# Fitting a helical minibinder to Ycf3

How does a small protein cover a greasy surface while also suiting the charged groups around it? That is the problem posed by this site on Ycf3, a photosystem I assembly protein from Thermosynechococcus vestitus. All structures and binding outcomes here are computed predictions, and none was measured in an assay.

Target sequence: MPRSQRNDNFIDKTFTVMADLILKVLPTSSQSKTAFAYYRDGMSAQADGEYAEALENYQAALELEEDPTDRSYILYNIGLIHASNGEHEKALEYYHQALELNPRMPQALNNIAVIYHYLGTQAEEQQRLEEAEQFFDRAADYWKRAIQLAPNNYIEAQNWLKTTGRSNIDVYF

Starting binder, 66 residues: NKEREKEAFKRFVRIYNYYSEQRRQARKEAKKKGGGDDDEEELNKTLFSILFQFLIDLIKLLKKYL

Here is the predicted structure of the unmutated complex.
């Protein structure tokens, strides 16, 4: 194994062991513990690139998880898998479901913007300039919302907004 | 009581999600830098720092709720 892969596996295993120990000692319902265990296993499979296994675990977690915030993270991770597979429409569906449950999720807003920016560049390459502008405007809207929640992040998006003339007026005149 | 127990578990899940996202972002940034030996060592330092902070926050959780 590459040296960085070995260290990543050790660190991830340590996170898993620590989480498992806390899960055993925390007094909470069996259903909540089972939902979290599926979620944790899904994240582990996703990190290993085992996307089919990850999706099975996330679906099992969704059947048991009742907390809207916790459900939003499961849905967001499902969206990440679909985006990794190039399934942009499905990824958008899951990101929007996550935002419906948790509107203050800058990572979901950012990833939606990335998809719309990609769609804009594809439309531009096909000489569909009006569609490209509509996609870029949507990308800009979602990036502005993500930046509002995490203003020290998304520097590349902030630069793109300035370069294309889509940035808001700077409050610090 | 049951309310305090629910708060402890929800806080645990929030801590777990926060540091899981930090690890994901650190790996994403390292991939952008091209993965040389110095970049891999910098990633490992970042991941160990994230692990250490995760441990600290778990200890604080246990002290507050258990």
């Amino acid at each position: 194994m590459p040296r960085s892969q070995r260290n990543d596996n050790f660190i991830d295993k340590t996170f898993t062991v620590m989480a498992d120990l806390i899960l055993k000692v925390l007094p909470t319902s069996s259903q909540s513990k089972t939902a979290f265990a599926y979620y944790r296993d899904g994240m582990s499979a996703q990190a290993d690139g085992e996307y089919a296994e990850a999706l099975e675990n996330y679906q099992a977690a969704l059947e048991l998880e009742e907390d809207p915030t916790d459900r939003s993270y499961i849905l967001y991770n499902i969206g990440l898998i679909h985006a990794s597979n190039g399934e942009h429409e499905k990824a958008l569906e899951y990101y929007h479901q996550a935002l419906e449950l948790n509107p203050r999720m800058p990572q979901a807003l950012n990833n939606i913007a990335v998809i719309y920016h990609y769609l804009g560049t594809q439309a531009e390459e096909q000489q569909r300039l009006e569609e490209a502008e509509q996609f870029f405007d949507r990308a800009a809207d979602y990036w502005k919302r993500a930046i509002q929640l995490a203003p020290n992040n998304y520097i590349e998006a902030q630069n793109w907004l300035k370069t294309t003339g889509r940035s808001n007026i700077d409050v610090y005149f | 009581n049951k309310e305090r127990e629910k708060e402890a578990f929800k806080r645990f899940v929030r801590i777990y999600n926060y540091y899981s996202e930090q690890r994901r972002q650190a790996r994403k940034e390292a991939k952008k830098k091209g993965g040389g030996d110095d970049d891999e060592e910098e990633l490992n330092k970042t991941l160990f720092s994230i692990l250490f902070q995760f441990l600290i926050d778990l200890i604080k959780l246990l002290k507050k709720y258990l």

The binder's first helix lies across target Phe15, Ala19, Leu23 and Phe36, and its arginines reach target Asp8 and Asp12. Its second helix follows the target from Phe10 to Ile22. In each round, a script makes swaps in the current lead, the best design so far.

## The nonpolar face and its borders

Round 1. Is F9L+Y16F good or bad for binding?

Result: Bad, by prediction, so the starting design remains the lead. Binder Phe9 rests against target Leu23, Thr28, Ser32 and Phe36, whereas the smaller leucine reaches only Thr28. Binder Phe16 keeps the tyrosine's neighbours and adds target Arg40. Lost packing at position 9 is the likelier cause, though the swaps are not tested separately.

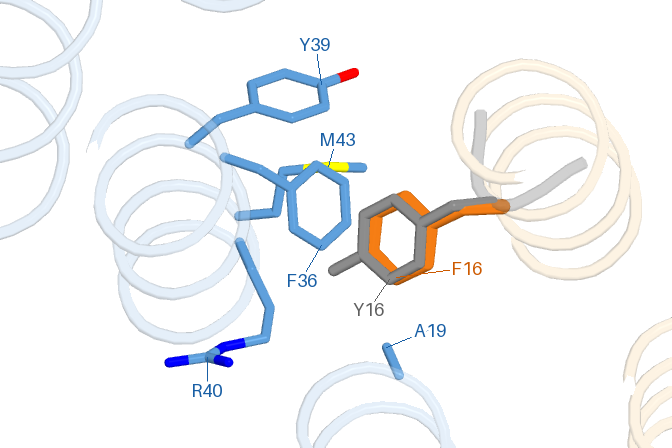
Y16F near target Phe36, Tyr39 and Arg40, with the old side chain gray, the new one orange and target residues blue. Here and below, any dashes link polar atoms that lie close in one sampled model; the text follows the consensus of the predictions, so the two can differ.

Round 2. How does F9Y+F54Y alter the way the binder recognises the target?

Result: Predicted recognition improves, and both swaps are carried forward. Binder Tyr9 keeps the old ring's contacts and adds a hydrogen bond to the backbone of target Ser32. Binder Tyr54 stays against target Phe15, bonds to its backbone and also meets Met18. Each hydroxyl adds a polar link without sacrificing ring packing, which may explain the gain.

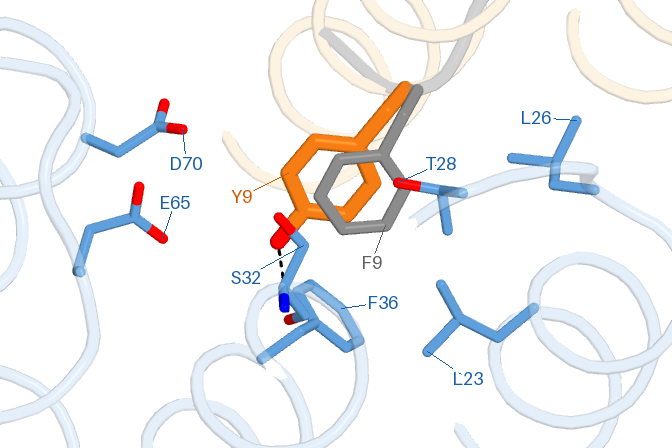
F9Y among target Leu23, Thr28, Ser32 and Phe36.

Round 3. Is R23M+L66N something you would regret ordering?

Result: No, it improves modelled binding and becomes the current lead. Binder Met23 gives up the arginine's salt bridge to target Asp12 and lies against Ile11 and Phe15, nonpolar neighbours that plausibly suit it. At the binder's tail, Asn66 loses the leucine's contact with target Val25 and finds no lasting partner. Neither swap can claim the credit alone.

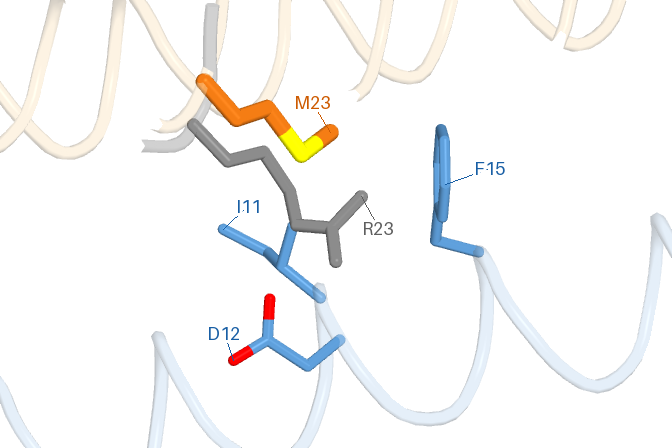
R23M beside target Ile11, Asp12 and Phe15.

Round 4. Does the V13L+L55F variant bind more tightly than the current lead?

Result: Yes, slightly more tightly in the prediction, and both swaps are kept. Binder Val13 touches only target Asp70, while the longer leucine also reaches Phe36, Tyr39 and Tyr73. Binder position 55 meets target Met18 before and after. Better filling among the target's rings is a possible reason for the small gain.

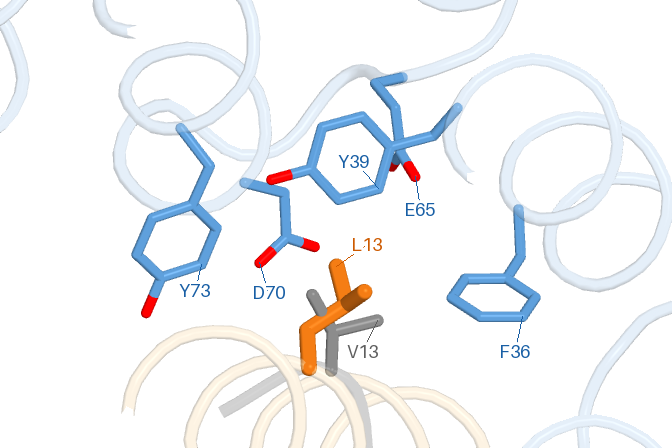
V13L with target Phe36, Tyr39, Asp70 and Tyr73.

## Around target Ala19 and Leu23

Round 5. Suppose F12Y+N44D is introduced. What happens to binding?

Result: Computed binding decreases slightly, so the lead stands. Binder Tyr12 retains the ring's contacts and hydrogen-bonds to the backbone of target Ala19. Binder Asp44 bonds to target Asn7, which the asparagine only grazes, but puts a negative charge near target Asp8. That repulsion, or the cost of burying a hydroxyl, may outweigh the new bonds.

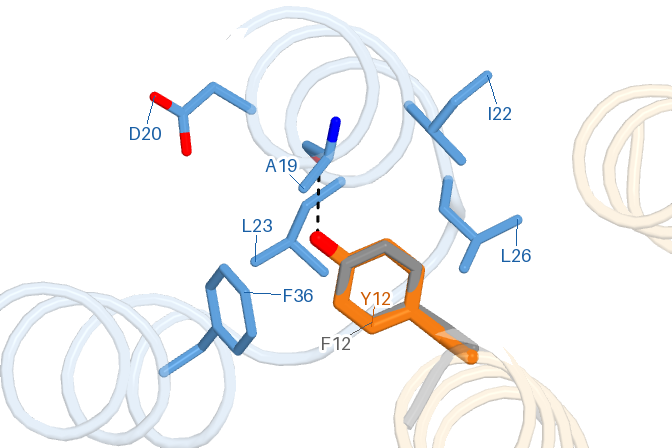
F12Y amid target Ala19, Ile22, Leu23, Leu26 and Phe36.

Round 6. If F12V+F55Y were made, would you call the result a stronger or weaker binder?

Result: Weaker, as modelled, and the pair is dropped. Binder Phe12 spans target Ala19, Ile22, Leu23, Leu26 and Phe36, but valine holds on to Leu23 alone. Binder Tyr55 still meets target Met18. The loss probably comes from leaving the hydrophobic space around position 12 underfilled.

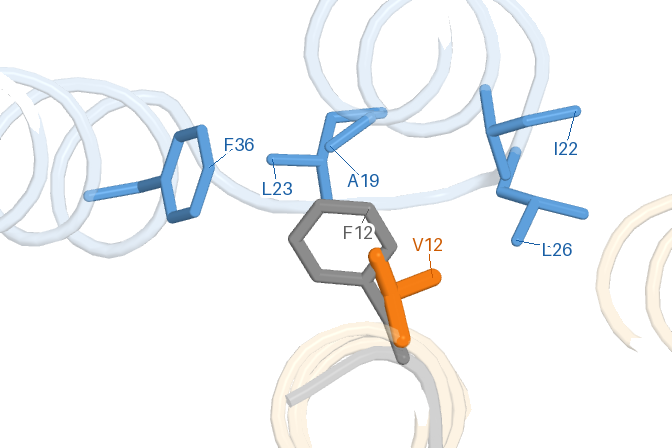
F12V with target Ala19, Ile22, Leu23, Leu26 and Phe36.

Round 7. Good or bad for binding: Y9K+Y54F?

Result: Bad, the prediction says, and the lead is unchanged. Binder Lys9 forms salt bridges with target Glu65 and Asp70, but gives up Leu23, Phe36 and the backbone bond to Ser32. Binder Phe54 stays packed while losing its bonds to the backbone of target Phe15 and Ala19. The new charge pairs apparently cannot repay these losses.

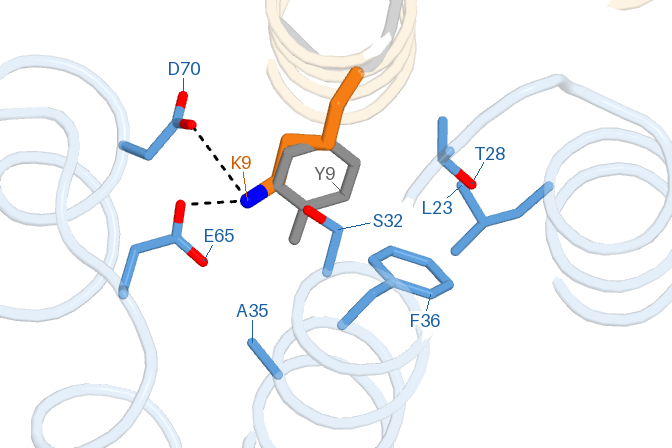
Y9K near target Leu23, Ser32, Phe36, Glu65 and Asp70.

## Along target Phe15 and Met18

Round 8. How does S20F+K32N affect recognition of the target?

Result: Predicted recognition is essentially unchanged, and neither swap is adopted. Binder Phe20 keeps the serine's contact with target Phe15 and adds Met43. Binder Asn32 replaces a salt bridge to target Glu156 with a hydrogen bond. The effects may cancel, or both may be small.

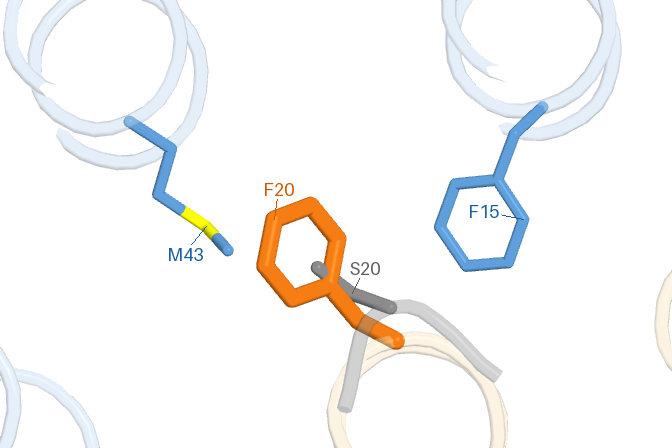
S20F beside target Phe15 and Met43.

Round 9. Would you regret ordering Y54F+F55L, as far as binding goes?

Result: Not really; expected binding is about the same, and the lead stays. Binder Phe54 loses the backbone hydrogen bonds yet sits against target Phe15, Met18 and Ala19, and binder Leu55 still reaches Met18. This suggests that the hydroxyl at 54 is dispensable, and points to Y9K as the main trouble in round 7.

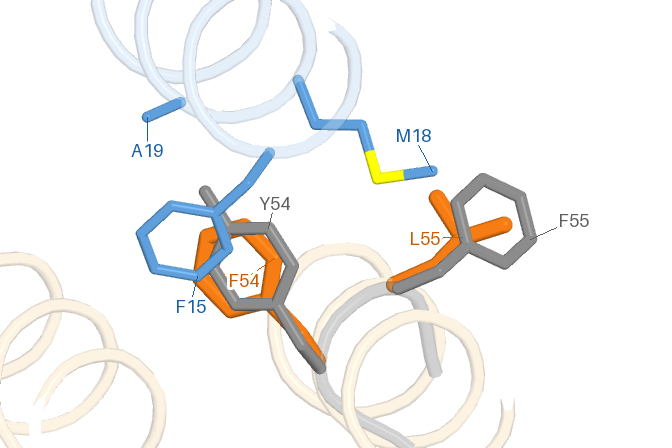
Y54F+F55L against target Phe15, Met18 and Ala19.

Round 10. Does F55V+Y65W hold the target more tightly than the current lead does?

Result: No, about as tightly by prediction, so it is set aside. Even valine at binder position 55 touches target Met18, suggesting that size matters little there. Binder Trp65 loses the tyrosine's contact with target Pro27 and merely brushes Leu26.

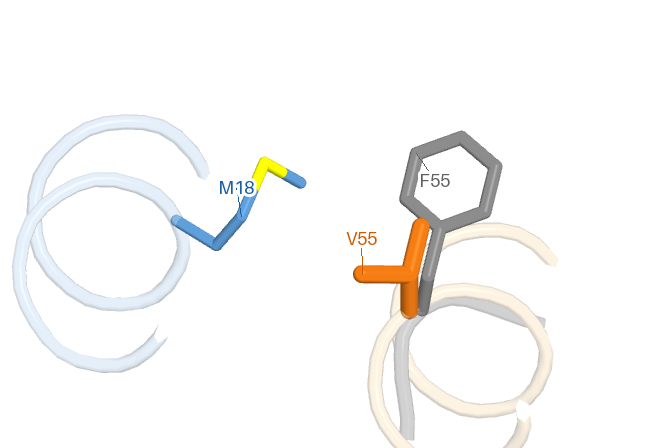
F55V next to target Met18.

## The loop around target Pro27

Round 11. What happens to binding when R4I+Y65D goes in?

Result: Modelled binding stays put, as does the lead. Binder position 4 has no persistent target contact as either arginine or isoleucine. Binder Asp65 lies against target Leu26, where the tyrosine meets Pro27. Tolerance of such different side chains suggests that these positions contribute little.

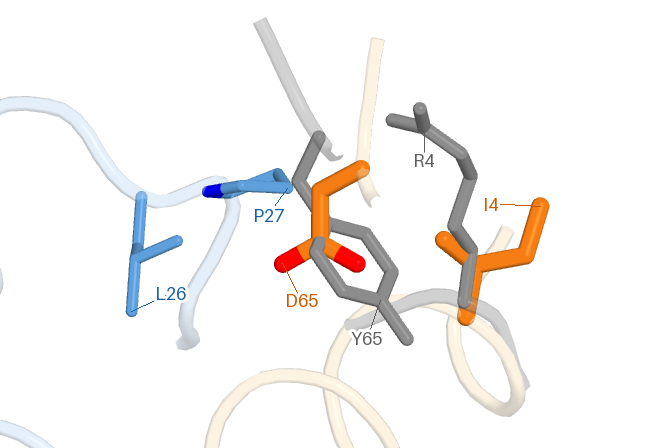
R4I+Y65D with target Leu26 and Pro27.

Round 12. Would E5W+R14I make a stronger or weaker binder?

Result: Neither; predicted binding is comparable, and the swaps are not kept. Binder Trp5 adds target Ser29 to the glutamate's contacts with Pro27 and Thr28, while binder position 14 only skims target Tyr73 either way. Nearby, binder Tyr9 loses target Leu23 and binder Phe12 loses target Leu26, which could offset any benefit.

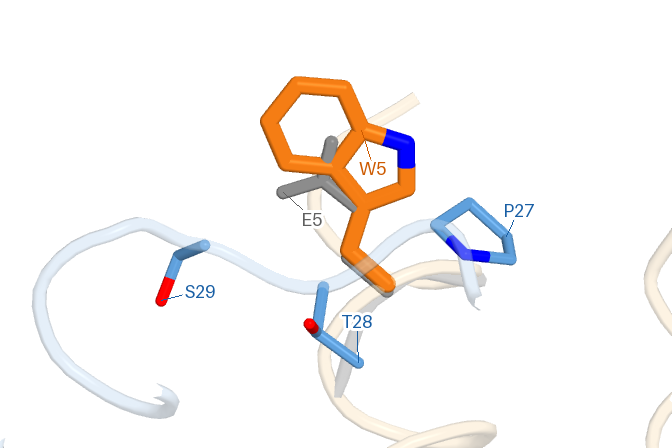
E5W alongside target Pro27, Thr28 and Ser29.

## The acidic rim and the central helices

Round 13. Is E21F+R27H good or bad for binding?

Result: Slightly bad, as computed, so the lead holds. Binder Arg27 forms salt bridges with target Asp8 and Asp12, whereas the shorter, mostly neutral histidine hydrogen-bonds to Asp12 and touches target Arg6. Binder position 21 meets target Gln107 in both versions. Weaker charge pairing is a reasonable explanation, although some packing elsewhere also slips.

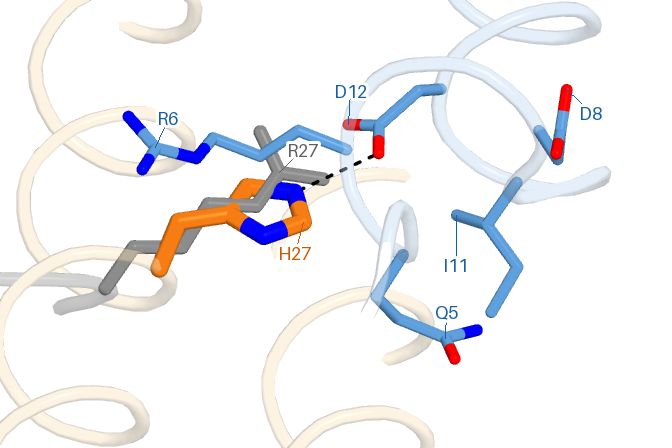
R27H near target Arg6, Asp8 and Asp12.

Round 14. How does L13V+Y54F change the binder's recognition of Ycf3?

Result: Recognition is predicted to stay about level, and the lead is retained. Binder Val13 withdraws from target Phe36, Tyr39 and Tyr73, keeping only Asp70, and binder Phe54 again packs without backbone bonds. The contacts do not explain why these losses cost so little, and they caution against crediting Leu13 alone for round 4.

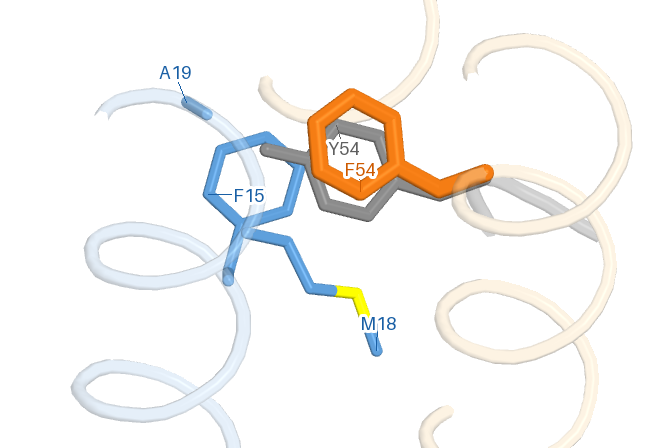
Y54F by target Phe15, Met18 and Ala19.

## The whole interface

The best design overall is the lead from round 4, carrying F9Y+V13L+R23M+F54Y+L55F+L66N. Its predicted binding is far better than the starting design's, and its interface is modelled with confidence.

Final sequence: NKEREKEAYKRFLRIYNYYSEQMRQARKEAKKKGGGDDDEEELNKTLFSILFQYFIDLIKLLKKYN

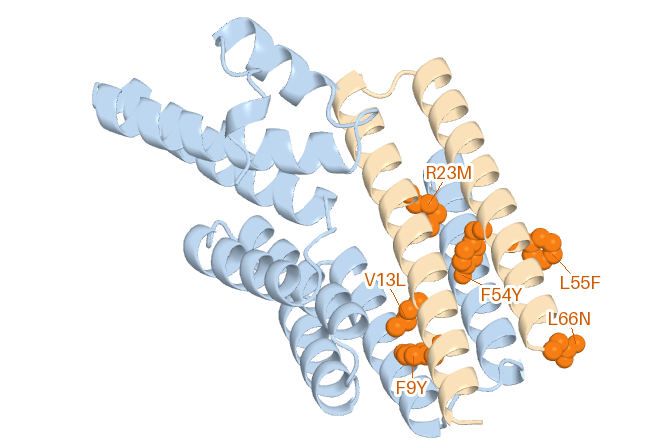
The final complex, with the target pale blue, the binder pale orange and side chains that differ from the start as orange spheres.

So what does Ycf3 want from a binder? Because the swaps come in pairs, preferences at single positions are inferences. The predictions most clearly favor aromatic rings at binder positions 9 and 12: tyrosine at 9, covering target Leu23 and Phe36 while bonding to Ser32 and Glu65, and phenylalanine at 12, filling the adjoining hydrophobic space.

They also favor methionine at binder position 23 against target Phe15, at least together with binder Asn66, and more mildly arginine at 27 facing target Asp8 and Asp12. Binder position 54 accepts tyrosine or phenylalanine, 13 accepts leucine or valine, and 55 takes nonpolar side chains of several sizes. Positions 4, 5, 14 and 65 appear permissive.

The predictions argue against shrinking the rings at 9 and 12 or trading the ring at 9 for a charge. More tentatively, they discourage combining a hydroxyl at 12 with an acidic side chain beside target Asp8.